# Side-chain substitutions in a minibinder against a bacterial Bro-N domain protein

The site on this bacterial Bro-N domain-containing protein posed a mixed chemical problem. A strand offered backbone hydrogen bonds and hydrophobic side chains, but it ran into an acidic turn, so a binder had to cover a greasy surface without stranding the neighbouring charges.

Target sequence: MSSDTKISIRFFDDREVRAVWDEKNAKWWFSALDIVAVLRDQSDYTKNRNYWKYLKAKFKKETNQVVSGTTQLKLMAADGKKYKSDMLDCEGVIALGKEFPSKKANRFIEWFTYSPESIDGKK

Starting binder, 74 residues: SLKEFFKNYSKKARKIVKEFLRLKISKSTKRELERNLLKIAKRRPKLALRVIGYAVNFFKSGGSEDGFIIDYPQ

This is the structural model for those sequences.
């Protein structure tokens, strides 16, 4: 990992949301699986990965903004390894949250929208 | 302290906490991180252990002291 890399870990309802700073584009990228885990209140990695795969297919068919805001970056995991992971920018996170019609999703969007990282990366 | 909090938690927890405490980063950075990690640990000890792991691996990989940010609400 280069000395230019920044990692931010924020928490919603005691679940981590990992973000990586993209110096070239001056924006934060957020782990899509972490967002799914928060929105679904689900701790099982396999269930969240499968649900995210389902969402990606659905969004592609619907030409949803979330698909266009997705990229892949290597993300550090707790086991000391880095894995290629789907990442969302601020717009993508908000768009993903709006696909969940729940009080939790509404609280998440509000929390996310007014955070320093989302403000710096939001249009 | 993290050492005292996880003393009787598990062998893996004691190991990762020891690795955190041995990190070659400034005393002020380590103290700030430990304060935030203890806030997490008091509520969600397994979550805290994951975050400690993220920190250990980040700094062992040569990450800069200002490149690892924790924003735990309190």
């Amino acid at each position: 990992m280069s000395s230019d890399t920044k990692i931010s870990i924020r928490f919603f309802d005691d679940r981590e949301v990992r973000a990586v700073w993209d110096e070239k584009n001056a924006k934060w990228w957020f782990s899509a699986l972490d967002i799914v885990a928060v929105l679904r209140d689900q701790s099982d990695y396999t269930k969240n990965r499968n649900y995210w795969k389902y969402l990606k297919a659905k969004f592609k068919k619907e030409t949803n903004q979330v698909v266009s805001g997705t990229t892949q970056l290597k993300l550090m995991a707790a086991d000391g390894k880095k894995y290629k992971s789907d990442m969302l920018d601020c717009e993508g996170v908000i768009a993903l949250g709006k696909e969940f019609p729940s009080k939790k999703a509404n609280r998440f969007i509000e929390w996310f929208t007014y955070s320093p990282e989302s403000i710096d990366g939001k249009k | 302290s993290l050492k005292e909090f996880f003393k009787n938690y598990s062998k893996k927890a004691r190991k990762i906490v020891k690795e955190f405490l041995r990190l070659k980063i400034s005393k002020s950075t380590k103290r700030e991180l430990e304060r935030n990690l203890l806030k997490i640990a008091k509520r969600r000890p397994k979550l805290a252990l994951r975050v400690i792991g993220y920190a250990v691996n980040f700094f062992k990989s040569g990450g800069s002291e200002d490149g690892f940010i924790i924003d735990y609400p309190q």

All structures and effects on binding reported here came from computation, not experiment.

In the starting model, binder residues 67–71 paired with the target strand at I7 and I9. Binder I40, L47, V51, I70 and Y72 surrounded target F11, while binder R43 and R50 formed salt bridges with target D14 and E16, respectively. Each mutant was compared with its parent, the best design up to that point.

## Y54R and I70T

The Y54R/I70T mutant was predicted to engage the target less strongly than the parent. The binder's Y54 ring had lain among target I9, R18, A77 and A78. Arginine formed a salt bridge with target E16 but brought positive charge near R18. Binder T70 traded contact with target F11 for a backbone hydrogen bond to I9. Either charge repulsion or reduced hydrophobic cover could have been responsible.

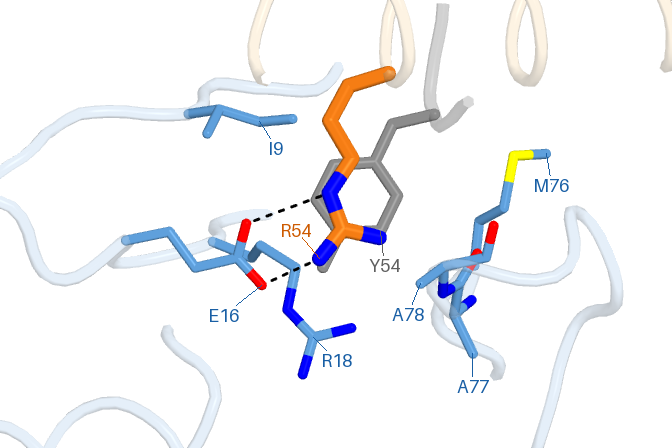
Y54R near target I9, E16, R18 and A78, with the old side chain gray, the new one orange and target residues blue. Only one of the repeated predictions is pictured each time, with dashes for its possible hydrogen bonds; only those that persist from model to model count as bonds in the text.

## P73N

After P73N, the binder showed a predicted gain in affinity and became the new parent. Proline had only grazed target F11, and asparagine made no lasting contact, so the contacts did not explain the gain. Removing proline may have freed the backbone just beyond the binder's strand.

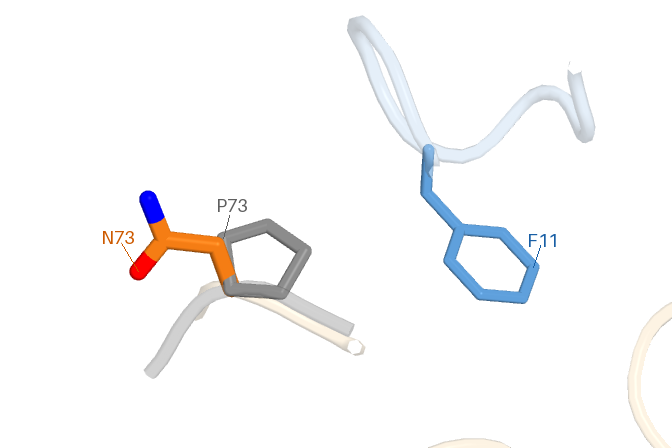
P73N beside target F11.

## F58Y and D71E

Per the model, binding after F58Y and D71E moved sharply downward. Binder Y58 stayed against target I7 and hydrogen-bonded to the T5 backbone. The longer E71 reached target R10 for a salt bridge and S115 for a hydrogen bond, while binder L47 lost touch with target E16. These mostly attractive changes left the drop unexplained.

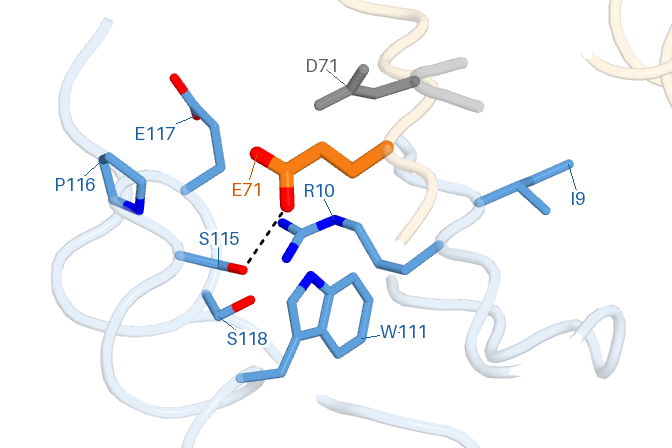
D71E with target I9, R10, W111 and S115.

## V51A and F58Y

V51A with F58Y seemed binding-neutral in the prediction, and the parent was kept. The smaller A51 still touched target F11, and binder Y58 met target I7, M76 and the T5 backbone. Tyrosine thus appeared tolerable at 58, although opposing effects could have cancelled.

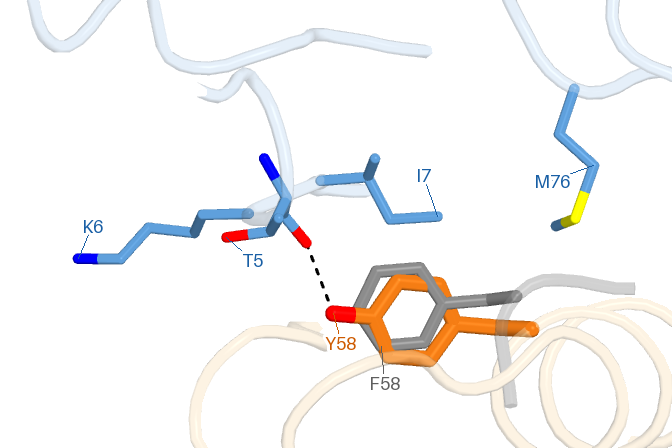
F58Y with target T5, K6, I7 and M76.

## R50K and Y72F

The R50K/Y72F mutant engaged the target less strongly than the parent in the model. Lysine preserved the salt bridge to target E16 but lost arginine's contact with A78. Phenylalanine stayed against target F11 but lacked the hydroxyl that had bonded to D14. Either loss might have mattered.

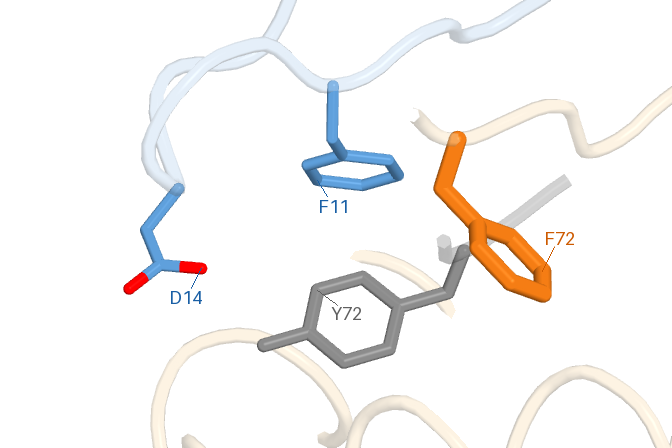
Y72F between target F11 and D14.

## L47N and Y72K

After L47N and Y72K, computed affinity was about level with that of the parent, which was retained. Leucine had touched target F11, D14 and E16, whereas asparagine only brushed D14, and binder K72 found no stable partner. The binder shifted, bringing its Y54 against target F11 and its I40 against D14, which perhaps compensated.

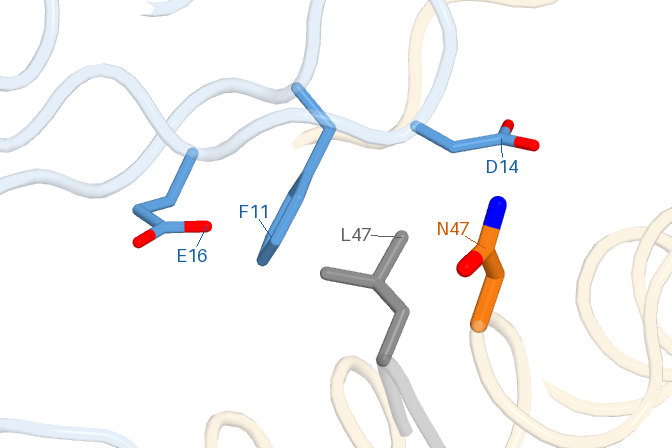
L47N with target F11, D14 and E16.

## S64Q and F68Y

Modelled binding after S64Q and F68Y fell steeply. Binder position 64 remained at the fringe, near target S2 and S3, and Y68 lay against target I7 and I9 as phenylalanine had. A hydroxyl in these hydrophobic surroundings may have been costly, but the contacts changed too little to say.

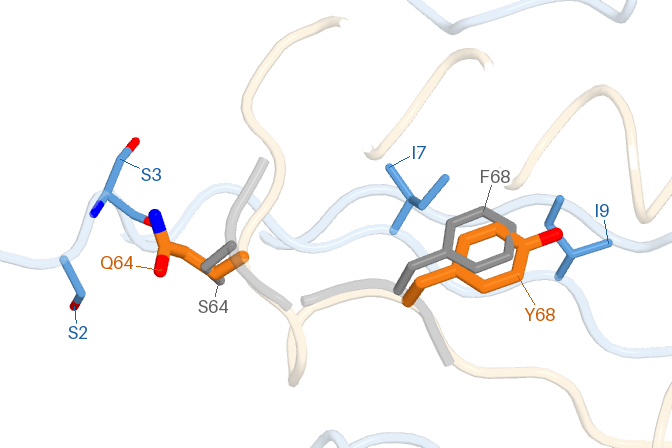
F68Y and S64Q with target S2, S3, I7 and I9.

## I40E and N57Y

I40E with N57Y seemed to hurt predicted binding badly. Glutamate gave up isoleucine's contact with target F11 and added negative charge on the side facing the acidic turn, where the salt bridge from binder R43 to target D14 disappeared. Binder Y57 exchanged target M76 for D79 while keeping G80. The two effects could not be separated.

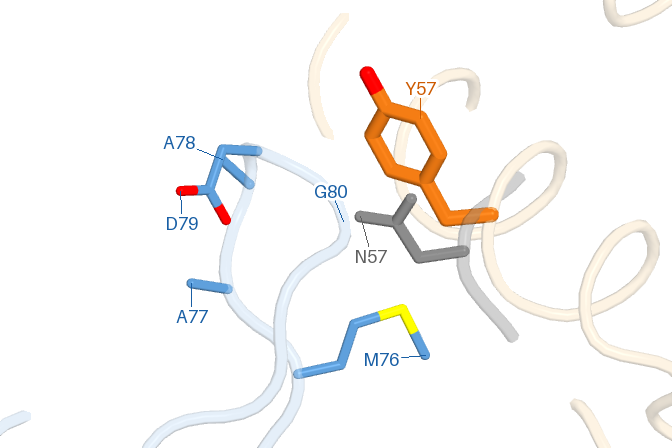
N57Y beside target residues M76 to G80.

## F58L and Y72F

The F58L/Y72F mutant was predicted to bind far less strongly than the parent. Leucine still reached target I7 and added M76, while binder F72 again lacked the hydrogen bond to target D14. The drop exceeded that of the earlier Y72F mutant, hinting that position 58 preferred an aromatic ring.

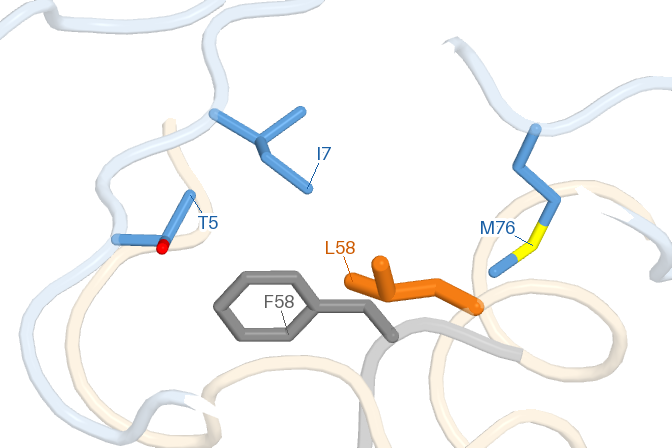
F58L with target T5, I7 and M76.

## R44W and L47V

After R44W and L47V, the model gave a large loss in affinity. Tryptophan lay against target D13 and D14 without arginine's hydrogen bond to the D14 backbone. The shorter valine reached only target F11, and binder Y72 also lost its bond to D14. The acidic turn was plausibly left short of polar partners.

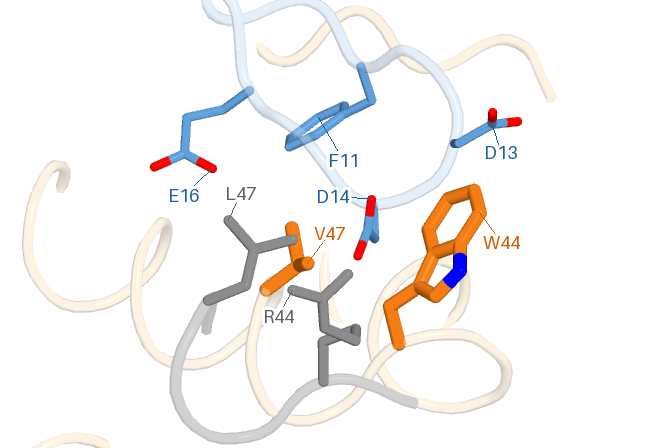
L47V and R44W with target F11, D13, D14 and E16.

## I69H

Per the model, binding after I69H moved neither up nor down, and the parent stood. Histidine lost isoleucine's contact with target S8 but kept the backbone hydrogen bonds to I7 and I9. In this arrangement, the position seemed to work mainly through its backbone.

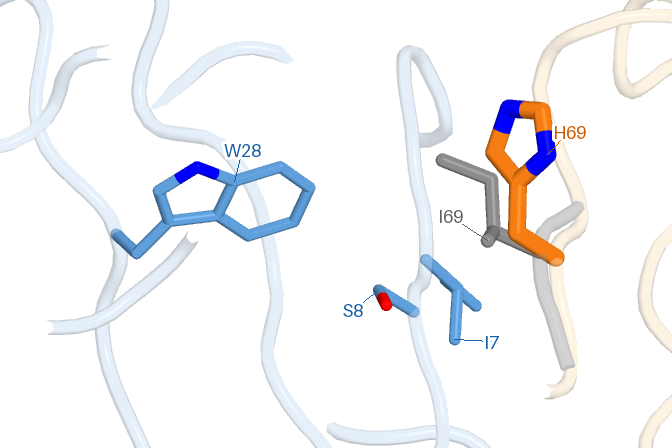
I69H with target I7, S8 and W28.

## R50A and Y72F

R50A with Y72F seemed very damaging to predicted binding. No reliable bound arrangement emerged, so new contacts could not be read. Alanine could not replace arginine's salt bridge to target E16. Since the Y72F mutant with lysine at 50 had suffered less, a positive charge there probably mattered.

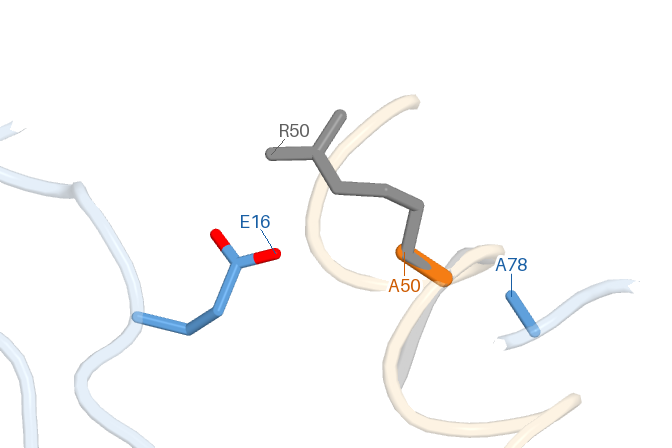
R50A with target E16 and A78, the mutant laid onto the earlier design's pose.

## R44A and I70V

The R44A/I70V mutant engaged the target far less strongly than the parent in the model. Alanine lost arginine's hold on target D14, and the neighbouring salt bridge from binder R43 vanished too. Valine scarcely reached target I9, where isoleucine had rested. Trimming both side chains probably loosened this arrangement.

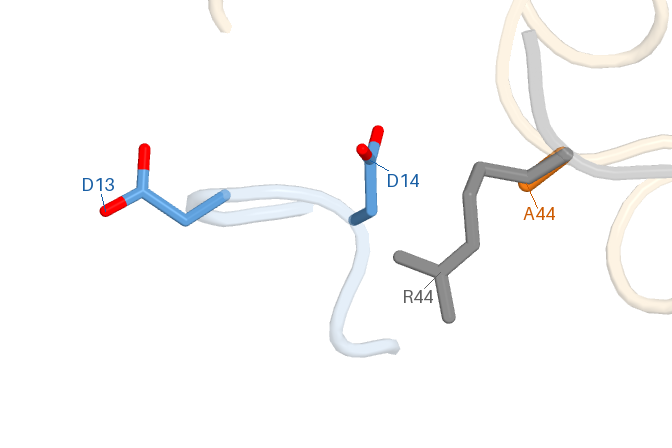
R44A beside target D13 and D14.

## D71E

After D71E alone, the binder showed a large predicted loss in affinity. Glutamate gained a salt bridge to target R10 and a backbone bond to F11, but binder I40, L47 and R50 lost contact with target F11, E16 and A78, respectively. The extra reach may have pulled the helices out of place. This substitution was enough to account for the earlier F58Y/D71E drop.

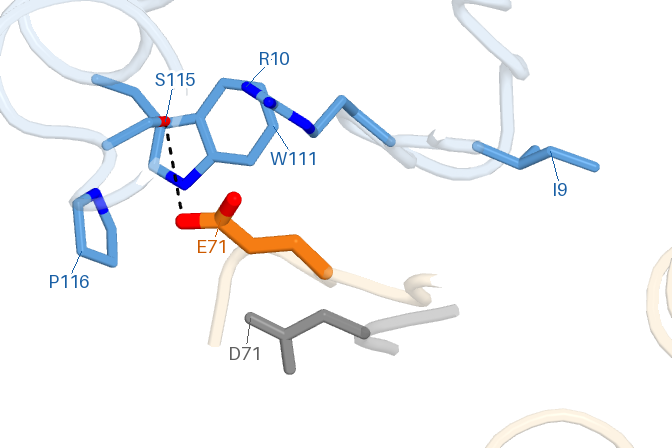
D71E with target I9, R10, W111 and S115.

## L47Q and I69H

Modelled binding after L47Q and I69H moved upward, and this mutant became the parent. Glutamine gave up leucine's contacts with target F11 and E16 and hydrogen-bonded to the D14 backbone. The binder's strand slid by two residues, so H69 paired with target I9 and F11 and rested against R10. Binder Y54 now touched target F11. Because I69H alone had been neutral, the gain probably depended on glutamine, alone or together with histidine.

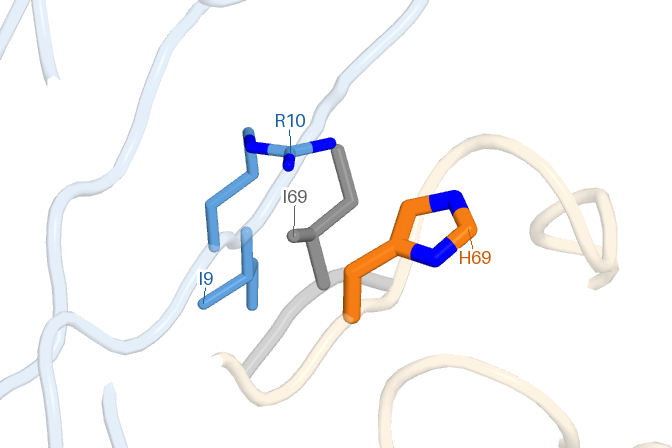
I69H with target I9 and R10, the old binder laid onto the new pose.

## Q74R

Q74R seemed to hurt predicted binding severely. Glutamine had hydrogen-bonded to target D13, whereas arginine merely lay against D14. The binder shifted again: its I40 and R43 regained their earlier partners, and its Y54 left target F11. The glutamine may have helped hold the new arrangement, which a complementary charge did not preserve.

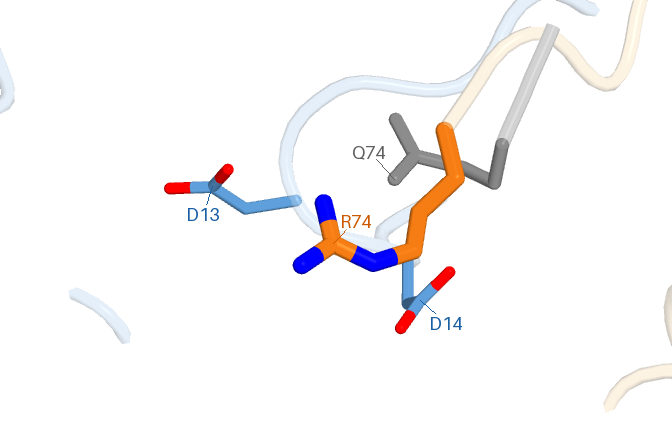
Q74R with target D13 and D14, the old binder laid onto the new pose.

## R44N and F58Y

The R44N/F58Y mutant was predicted to engage the target more strongly than the parent, and it was carried forward. In the shifted arrangement, binder R44 had bridged to target D14 but also sat near R15. Asparagine made no persistent contact, removing both attraction and repulsion. Binder Y58 covered target I7 and I9 as phenylalanine had. Relief of repulsion might explain why losing R44 was acceptable here, though neither substitution was isolated.

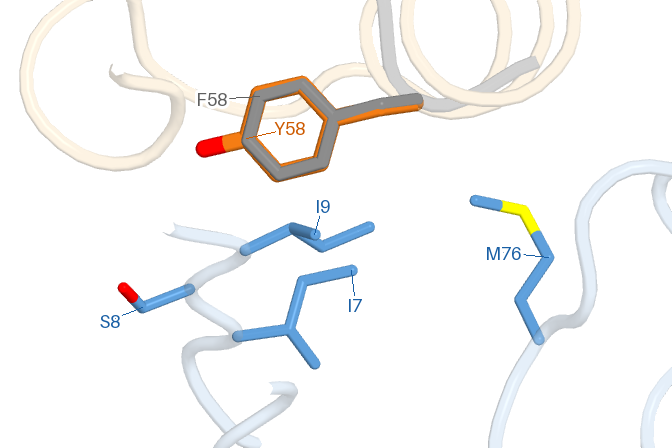
F58Y with target I7, S8, I9 and M76.

## What the predictions favored

The best design carried R44N, L47Q, F58Y, I69H and P73N. It was predicted to bind far better than the start, with a confidently modelled interface.

Final binder: SLKEFFKNYSKKARKIVKEFLRLKISKSTKRELERNLLKIAKRNPKQALRVIGYAVNYFKSGGSEDGFHIDYNQ

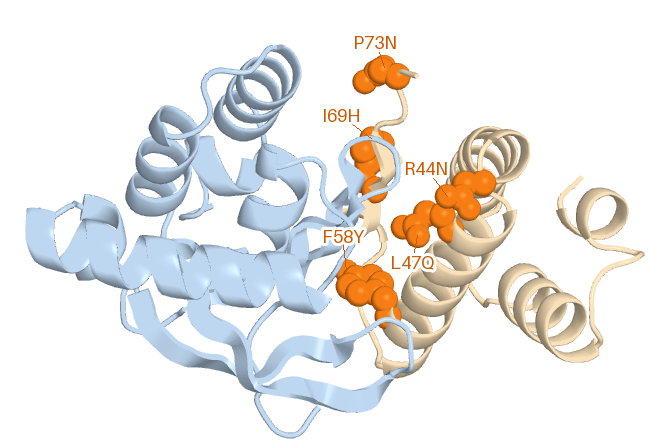
The final complex, with the target pale blue, the binder pale orange and side chains that differ from the start as orange spheres.

The predictions favored a binder strand paired along target I9, F11 and D13 through binder positions 69 and 71, with no proline at 73. Target I7, I9 and F11 were covered by aromatic side chains at binder 54, 58 and 68 and aliphatic ones at 51 and 70. Binder N57 met the target's M76–G80 segment.

The charged edge was best matched by arginine at 50 for target E16, aspartate at 71 for target R10 and W111, and neutral glutamines at 47 and 74 for the target's D14 backbone and D13.

The clearest things to avoid were glutamate at 71 and arginine at 74. Paired substitutions also argued, less directly, against removing the charge at 50, placing a positive charge near target R18, shrinking 70 or using phenylalanine at 72. An added salt bridge did not guarantee better predicted binding, and the value of a side chain appeared to depend on how the two strands were aligned.